# Mutations in a minibinder against a Streptomyces winged helix regulator

Target, a winged helix family transcriptional regulator (possibly a single domain): MAVDRLPDGKWQLTLHDLEPVSVHRLPSDEVHIILAPPRTEPGEEPPAGPPRPEPVRIDTAARTVFVRGRQLDLPRLEFDLLAHLVLHPRRAFTREQLMAAVWPSCQSSNRTVDVHIARLRRRLGPGLRDSISTVFGIGYKYQPVS

Starting binder, 67 residues: PPPRYRIDIDRILERLSPNVYEIRGRLFRIDPDGREREILGDRTFRLWFPPGIAPPLRSVELDFRLQ

The predicted pose of the binder on its target:
Amino acid sequence: MAVDRLPDGKWQLTLHDLEPVSVHRLPSDEVHIILAPPRTEPGEEPPAGPPRPEPVRIDTAARTVFVRGRQLDLPRLEFDLLAHLVLHPRRAFTREQLMAAVWPSCQSSNRTVDVHIARLRRRLGPGLRDSISTVFGIGYKYQPVS
Amino acid sequence: PPPRYRIDIDRILERLSPNVYEIRGRLFRIDPDGREREILGDRTFRLWFPPGIAPPLRSVELDFRLQ
């Protein structure tokens, strides 16, 4: 990633080692963007085909979730929350980060994230609920089965 | 590897956390042949950098205000 200062106090951020992996539009004119390193085998899923058997797959274009090959229907917020976590595997997000990335309004209570994580774990079922890990003192992450 | 995206930042509005910035700008995609396309026009963006990566976006103006 390179940052260049331009004339008139402007800047240019060139993404060599980061890419926008999540883009969310809010009711205001604001757009939230998650930046992540380009996919590597240990860190992220490659774009071409499924290189590994993964229990949870996200199709962001179709807004569909597959759990062990079966499509799972999720409410909008739970889909967005799951997609955010799964598309950044092994990355811990604070509750504030998850709230800002997933909720249209940034001013929900702290426990709103916890409630939706609990609902999401329930929808994933007993075999996969632990794939959404609590990182004590920080927040939550998706930890794929290794 | 060649860059695939560029963010033109007109103004850094706020540093919300060590890895979260609010900016005013535009998002471009850079094709393999070097052609650039505007994906998202002039608007406010909130950017999340990966945890543990120090973002190089600290501006003199923003640091001055935080002092």
């Amino acid at each position: 990633m390179a940052v260049d200062r331009l004339p008139d106090g402007k800047w240019q951020l060139t993404l060599h080692d980061l890419e926008p992996v999540s883009v969310h539009r809010l009711p205001s004119d604001e757009v939230h963007i998650i930046l992540a390193p380009p996919r590597t085998e240990p860190g992220e899923e490659p774009p071409a085909g499924p290189p590994r058997p993964e229990p949870v797959r996200i199709d962001t274009a179709a807004r569909t979730v597959f759990v062990r090959g079966r499509q799972l229907d999720l409410p909008r917020l739970e889909f967005d929350l799951l997609a955010h976590l799964v598309l950044h595997p092994r990355r811990a997000f604070t509750r504030e980060q998850l709230m800002a990335a997933v909720w249209p309004s940034c001013q929900s209570s702290n426990r709103t994230v916890d409630v939706h994580i609990a609902r999401l774990r329930r929808r994933l079922g007993p075999g996969l609920r632990d794939s959404i890990s609590t990182v004590f003192g920080i927040g939550y992450k998706y930890q794929p089965v290794s | 590897p060649p860059p695939r995206y560029r963010i033109d930042i007109d103004r850094i509005l706020e540093r919300l956390s060590p890895n979260v910035y609010e900016i005013r700008g535009r998002l471009f995609r850079i094709d393999p042949d070097g052609r650039e396309r505007e994906i998202l026009g002039d608007r406010t963006f909130r950017l999340w950098f990966p945890p543990g990566i120090a973002p190089p976006l600290r501006s003199v103006e923003l640091d001055f205000r935080l002092q």

The site lay mainly along two target strands. The binder's first strand paired with target Trp11, Leu13 and Leu15, and its fourth with target Val31, Ile33 and Leu35, a largely hydrophobic surface bordered by charged residues. All structures and binding effects described here were predicted by computation, and none was measured in a laboratory.

## 1. E22L, F45N, L57I

Binder Glu22 lay near the like-charged target Glu30, Phe45 packed against target Val31 and Ile33, and Leu57 against target Leu13. The predicted verdict was an impaired binder relative to the starting design, which remained the current lead. Leu22 only grazed Glu30, Asn45 retained Ile33 alone, and Ile57 left Leu13. Weaker hydrophobic packing may have outweighed any relief of charge repulsion.

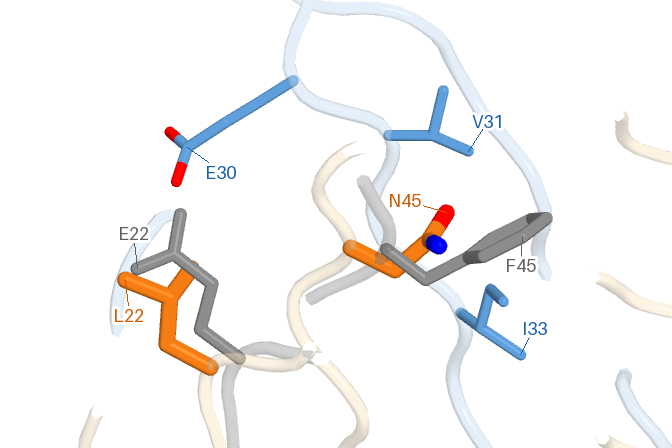
F45N and E22L near target Glu30, Val31 and Ile33, with old side chains gray, new ones orange and target residues blue. Each close-up shows one of several predicted models, with close polar atoms joined by dashes; some don't hold up in repeat predictions, and the text doesn't count them.

## 2. D10E, T44N, L57V

Binder Asp10 brushed target Gly9 and Lys10, and Leu57 met target Leu13. Thr44 rested on target Glu30 and made a backbone hydrogen bond with target Val31. Predicted binding trailed far behind that of the current lead, and no reliable complex emerged. Asparagine favors strands less than threonine does, but no single mutation could be blamed.

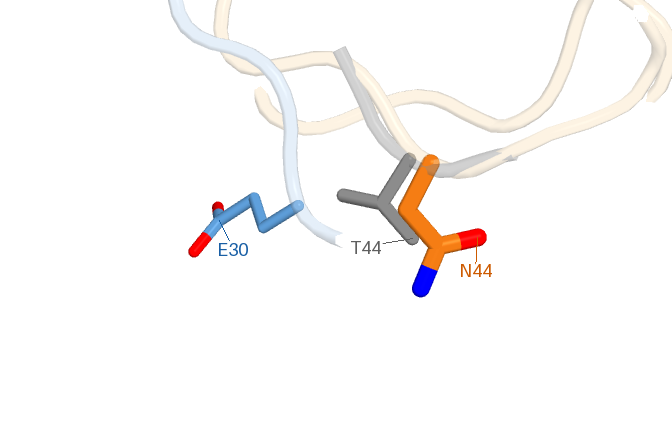
T44N beside target Glu30.

## 3. D8N

Binder Asp8 was hydrogen-bonded to target Gln12. The predicted affinity conferred by D8N roughly equaled that of the current lead, which was retained. Asn8 preserved the bond, suggesting that this contact did not require a negative charge.

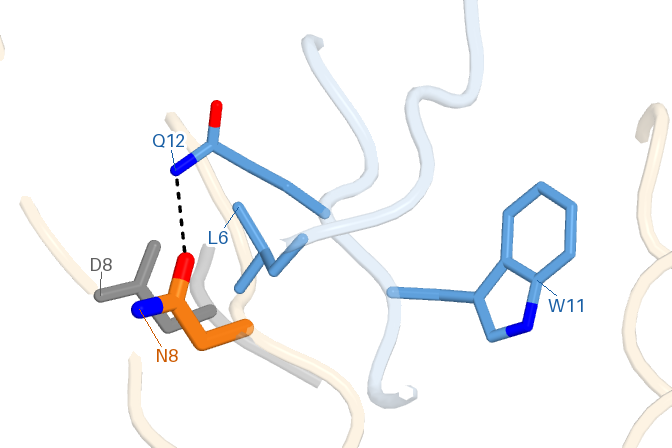
D8N with target Leu6, Trp11 and Gln12.

## 4. P3V, I7L, L40A

Binder Pro3 lay against target Thr14 and His16, while Ile7 paired with the backbone of target Leu13 and packed on target Leu15. Leu40 skimmed target Val23, Arg25 and Val31. The mutant showed a loss in predicted affinity. Val3 and Ala40 made no stable contacts, Leu7 kept only its backbone bond, and the salt bridge from binder Arg46 to target Glu30 disappeared. These losses plausibly added up.

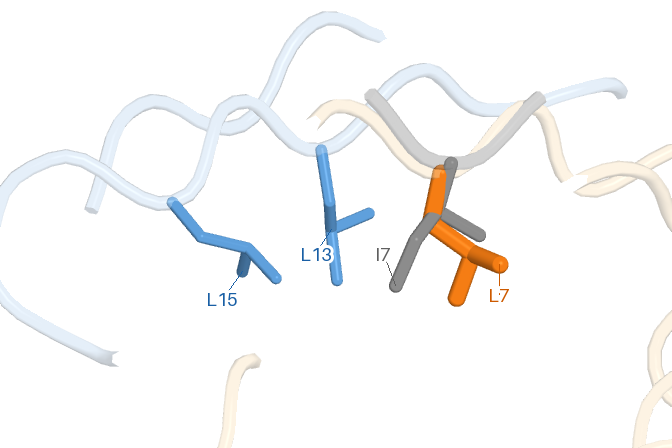
I7L beside target Leu13 and Leu15.

## 5. R6Q, D8L, W48Q

Binder Arg6 and Asp8 both contacted target Gln12. Trp48 packed against target His32, Ile34 and Ala101, with backbone bonds to target Ile33 and Leu35. The mutant was predicted to be an impaired binder. The pose shifted, and Leu8 touched Gln12 without a hydrogen bond. Gln6 added target Thr14, while Gln48 kept the backbone pairing and hydrogen-bonded to His32. These new contacts may not have compensated for losing the indole ring and the Asp8 bond.

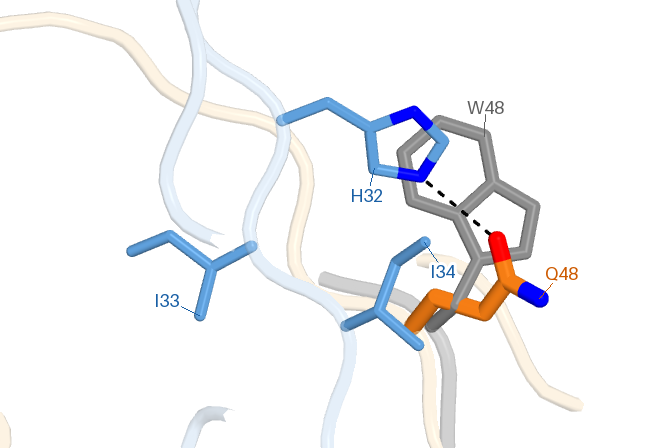
W48Q with target His32, Ile33 and Ile34, the old binder superimposed on the new pose.

## 6. F45M

Binder Phe45, in the fourth strand, covered target Val31 and Ile33. Predicted binding by the F45M mutant surpassed that of the current lead, and the mutation was carried forward. Met45 touched only Ile33, but contacts appeared between binder Asp10 and target Lys10, binder Pro56 and target Leu13, and binder Trp48 and target Glu96, in place of Ala101. A flexible side chain that remained hydrophobic, unlike the earlier asparagine, may have let the surfaces settle together.

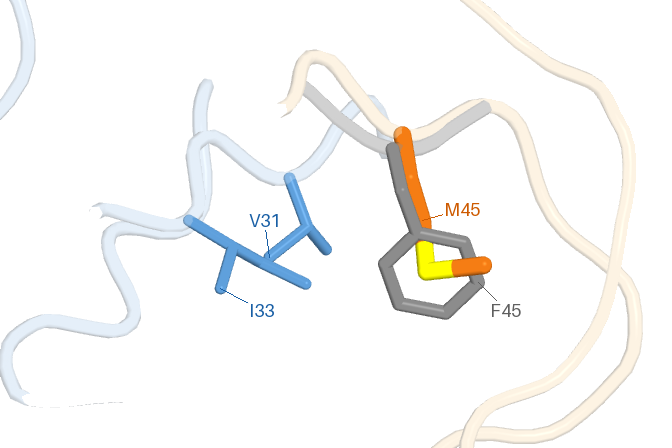
F45M beside target Val31 and Ile33.

## 7. I9V, R46L, F49Y

Binder Ile9 paired with and packed on target Trp11, and Phe49 sat among target Met1, Leu13 and Leu35. Arg46 bridged to target Glu30, lay against target His32 and made backbone bonds to target Val31 and Ile33. The predicted affinity fell far below that of the current lead, and the binder could not be placed with confidence. Losing a salt bridge and adding a hydroxyl to a hydrophobic patch were both possible causes.

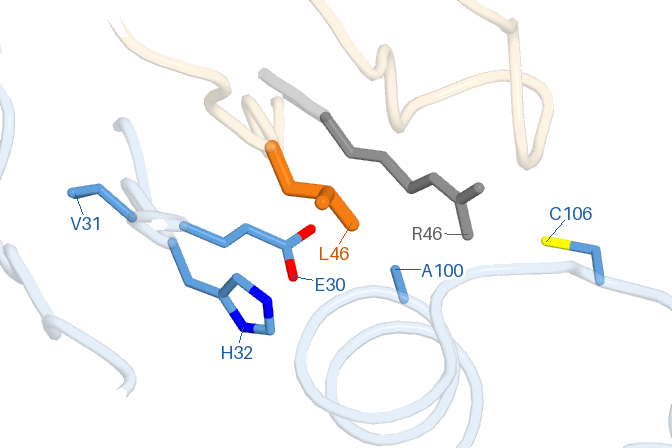
R46L with target Glu30, Val31, His32, Ala100 and Cys106.

## 8. R46H

This mutation altered only binder Arg46, the neighbor of target Glu30 and His32. Modelled against the target, the mutant lost affinity. His46 maintained the backbone bonds and His32 packing but not the salt bridge. Histidine, shorter and mostly neutral, probably complemented this acidic edge less well.

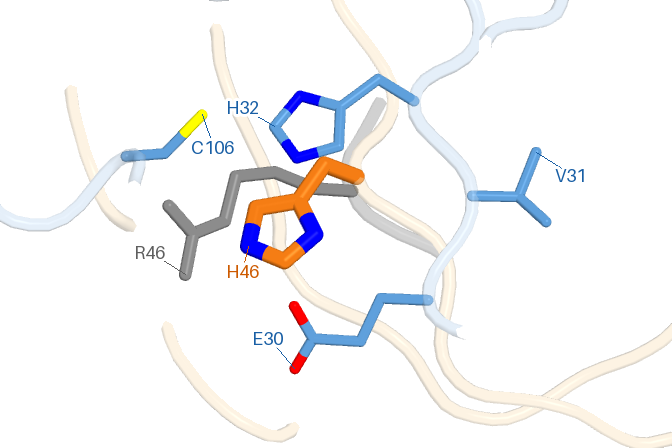
R46H with target Glu30, Val31, His32 and Cys106.

## 9. I53M

Binder Ile53, in a loop, made only glancing contact with target Met1. The prediction was an essentially equivalent binder, and the current lead stood. Met53 reached target Leu18 and binder Ile9 gained target Leu13, but binder Ile7 lost Leu13 and Pro56 lost Met1. These and other exchanges apparently balanced out.

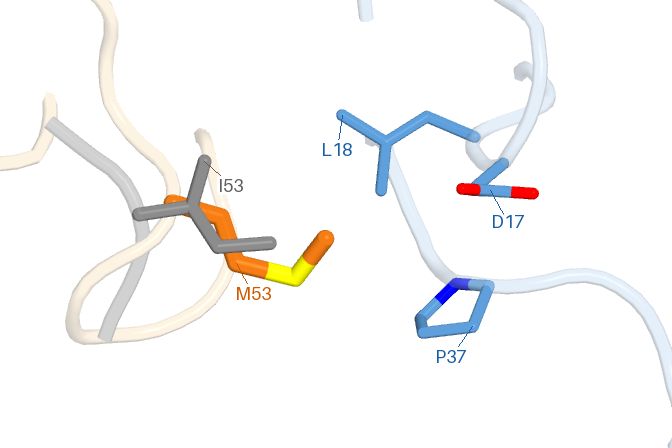
I53M with target Asp17, Leu18 and Pro37, the old binder superimposed on the new pose.

## 10. L40V

In the current lead, binder Leu40 in the third strand rested on target Ile33. Predicted binding by the L40V mutant resembled that of the current lead, so the mutation was not adopted at this step. Val40 moved onto target Val31, and binder Leu27 met target Pro20. Trading one hydrophobic partner for another seemed to matter little.

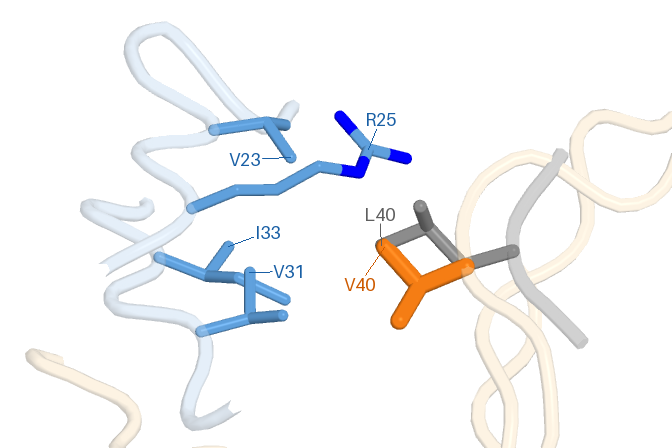
L40V with target Val23, Arg25, Val31 and Ile33.

## 11. D8E, L40V, S59I

Binder Asp8 bonded to target Gln12 and Leu40 touched target Ile33, whereas Ser59 in the helix had no consistent partner. The predicted affinity exceeded that of the current lead, and all three mutations were carried forward. The longer Glu8 formed a salt bridge with target Lys10, while binder Arg6 took over hydrogen bonding to Gln12. Val40 met target Val31, and Ile59 packed against target Trp11. Since L40V alone had been neutral, the new charge pair, the added cover on Trp11 or both probably contributed.

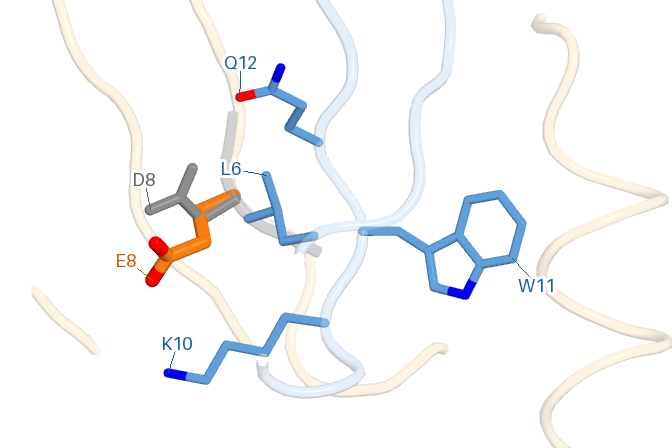
D8E with target Leu6, Lys10, Trp11 and Gln12.

## 12. W48I

Binder Trp48 lay across target His32 and Ile34, with backbone bonds to target Ile33 and Leu35. The mutant showed a decline in computed affinity. Ile48 kept those bonds and touched target Ile33, Ile34, Gln97, Ala100 and Ala101, but left His32. Together with the glutamine mutant, this suggested that a broad aromatic face suited the surface better than a smaller side chain.

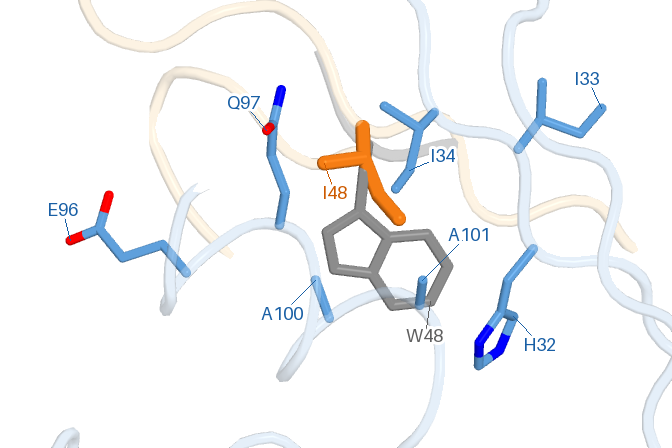
W48I with target His32, Ile33, Ile34, Glu96, Gln97, Ala100 and Ala101.

## 13. R4K, P55N, D63T

Binder Arg4 paired with the backbone of target Leu15 and formed a salt bridge with target Glu19, while Pro55 touched target Met1. Asp63 bridged to target Arg5 and both hydrogen-bonded to and packed on target Trp11. The predicted verdict was a severely impaired binder. The pose changed, with Lys4 scarcely reaching Leu15, Asn55 disengaged and Thr63 against target Glu30. Binder Ile59 and Phe64 also left Trp11. Losing both salt bridges may have helped dislodge the helix.

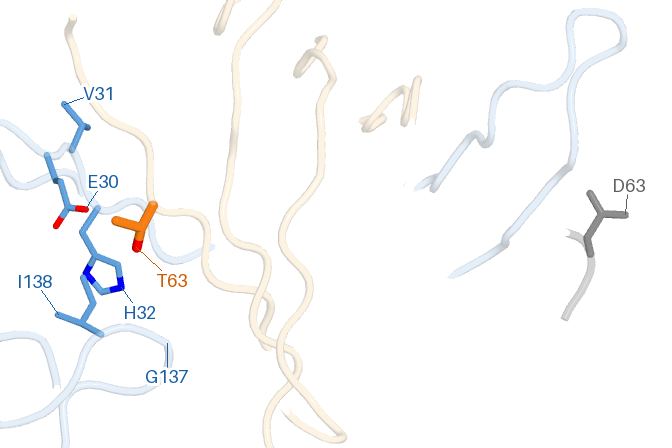
D63T with target Glu30, Val31, His32, Gly137 and Ile138, the old binder superimposed on the new pose.

## 14. I7L, I9V, R46M

Binder Ile7 packed against target Leu13 and Leu15, Ile9 against target Trp11, and Arg46 against target His32, by now without its Glu30 salt bridge. Predicted binding lagged far behind that of the current lead. All three positions kept their backbone pairing, but Leu7 lost Leu15, as did the backbone of binder Arg4. The first strand may have loosened, although these modest changes did not fully explain so large a drop.

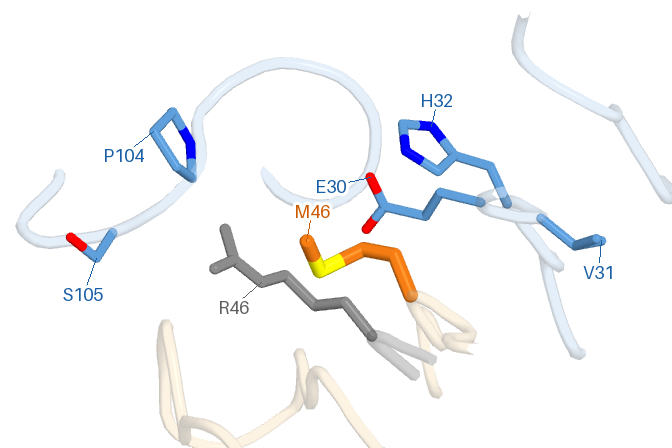
R46M with target Glu30, Val31, His32, Pro104 and Ser105.

## 15. R46Y, P51D, V60A

Binder Arg46 contacted target His32 within the strand pairing, Pro51 rested on target Glu96, and Val60 on target Trp11. The expected affinity was much lower than that of the current lead. Tyr46 hydrogen-bonded to target Glu30 and reached target Leu26, and Ala60 still touched Trp11. However, Asp51 left Glu96, binder Pro50 and Pro55 lost target Leu18 and Met1 respectively, and binder Arg4 lost its bond to target Leu15. An acid near Glu96 may have disturbed the loop, though its effect was not isolated.

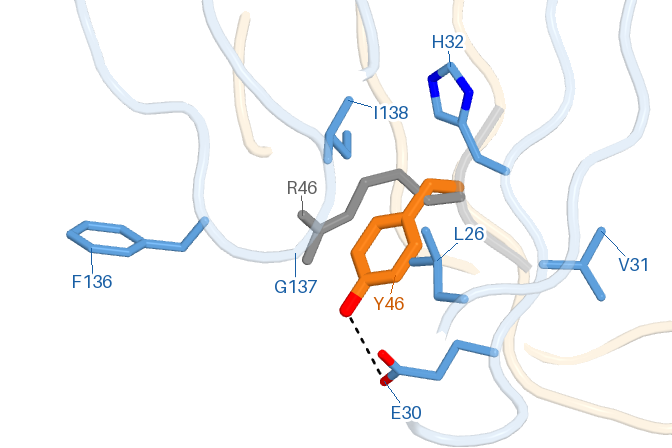
R46Y with target Leu26, Glu30, Val31, His32, Phe136, Gly137 and Ile138, the old binder superimposed on the new pose.

## 16. R43Q

Binder Arg43 formed a salt bridge with target Asp29 and packed on target Val31, close to the like-charged target Arg25. Modelling of the mutant gave a loss in affinity. Gln43 retained Val31 and hydrogen-bonded to both Arg25 and Asp29. The salt bridge was apparently worth more than these neutral bonds and the relief of repulsion.

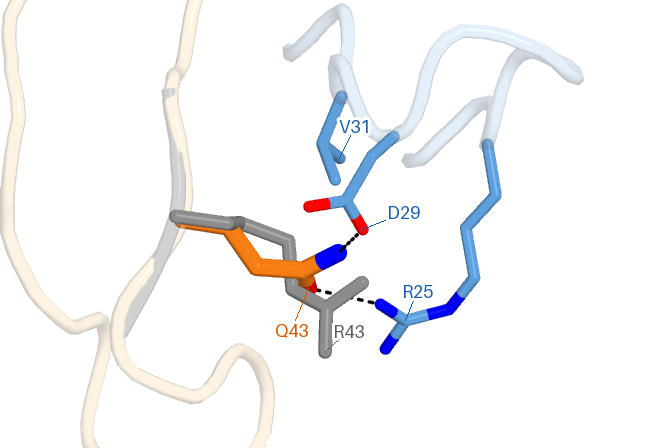
R43Q with target Arg25, Asp29 and Val31, the old binder superimposed on the new pose.

## 17. V60I

Binder Val60 projected from the helix onto target Trp11. The mutant was predicted to be a poorer binder than the current lead. Ile60 kept Trp11 and added target Val3, while binder Leu57 gained target Leu13. The contacts did not explain the decline, although the extra bulk may have caused crowding.

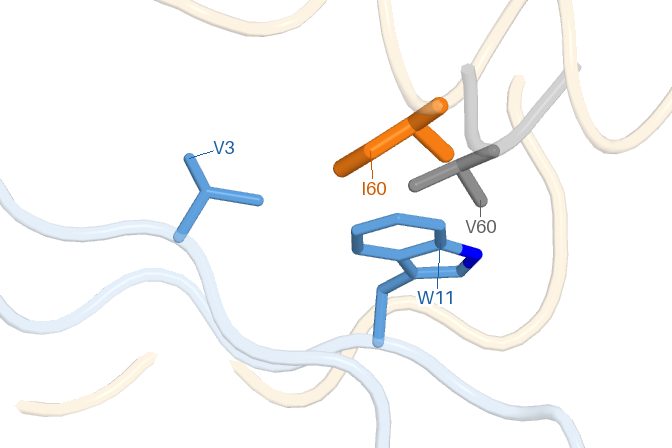
V60I beside target Val3 and Trp11.

## 18. P1H, E8H, F49Y

Binder Pro1 just reached target His16, Glu8 bridged to target Lys10, and Phe49 packed among target Met1, Leu13 and Leu35. Predicted binding fell well short of the current lead's, with no dependable binding pose. Both mutants containing F49Y ended this way, consistent with a poorly tolerated hydroxyl, but each also replaced a salt-bridging residue.

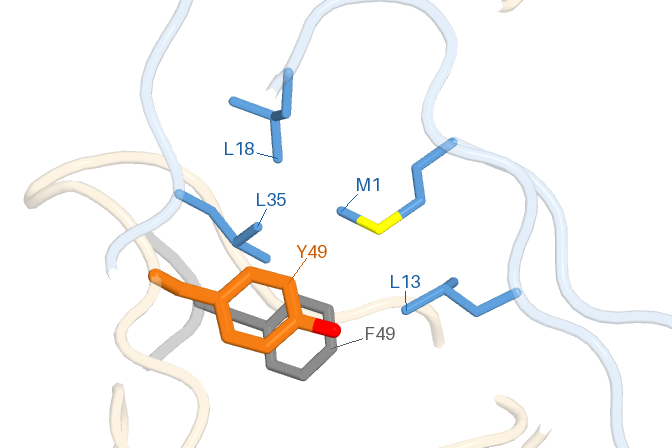
F49Y with target Met1, Leu13, Leu18 and Leu35.

## 19. P56I

Binder Pro56, in the loop before the helix, packed against target Met1, Val3 and Leu13. The predicted affinity conferred by P56I trailed that of the current lead. Ile56 lost Leu13, as did binder Ile7, although Ile9 gained it. The salt bridge from binder Glu8 to target Lys10 also broke. Proline's rigidity may have held this region in place.

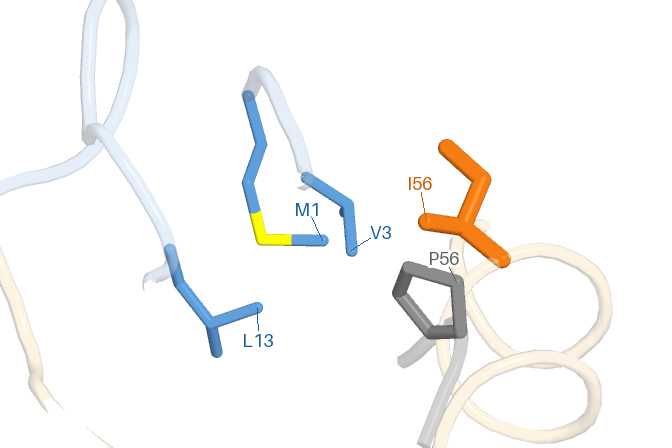
P56I with target Met1, Val3 and Leu13.

## Final design and target preferences

The best design came from mutant 11 and combined D8E, L40V, F45M and S59I. It was predicted to bind far better than the starting binder, with a confidently modelled interface.

Final sequence: PPPRYRIEIDRILERLSPNVYEIRGRLFRIDPDGREREIVGDRTMRLWFPPGIAPPLRIVELDFRLQ

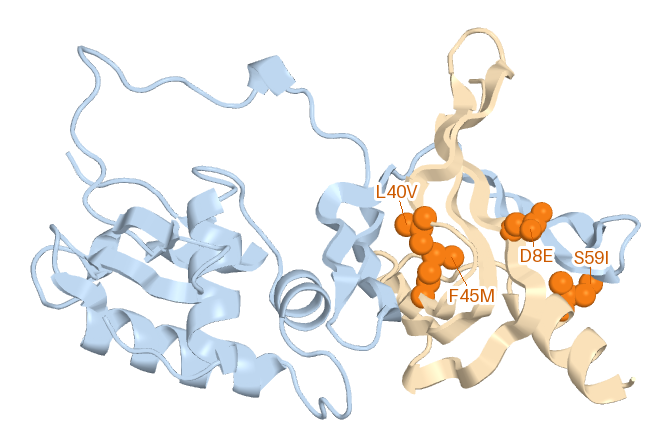
The final complex, with the target pale blue, the binder pale orange and side chains that differ from the start as orange spheres.

The predictions favored a binder that paired along both target strands, through binder residues 4, 5, 7 and 9 on one side and 44, 46 and 48 on the other. Single mutations supported methionine at position 45 over target Ile33, tryptophan at 48 across target His32 and Ile34, a rigid proline at 56, and valine rather than isoleucine at 60. They also favored arginine at 43 and 46, near the target's acidic Asp29 and Glu30. Binder positions 40 and 53 tolerated conservative hydrophobic exchanges.

Evidence from combined mutations was less specific. It favored keeping binder Ile7, Ile9 and Phe49 on the hydrophobic surface and Ile59 against target Trp11, with binder Arg4, Glu8 and Asp63 opposite target Glu19, Lys10 and Arg5, respectively. Overall, the predictions argued against placing polar groups on hydrophobic patches, replacing the loop prolines, or giving up salt bridges, and additional contacts alone did not ensure a better design.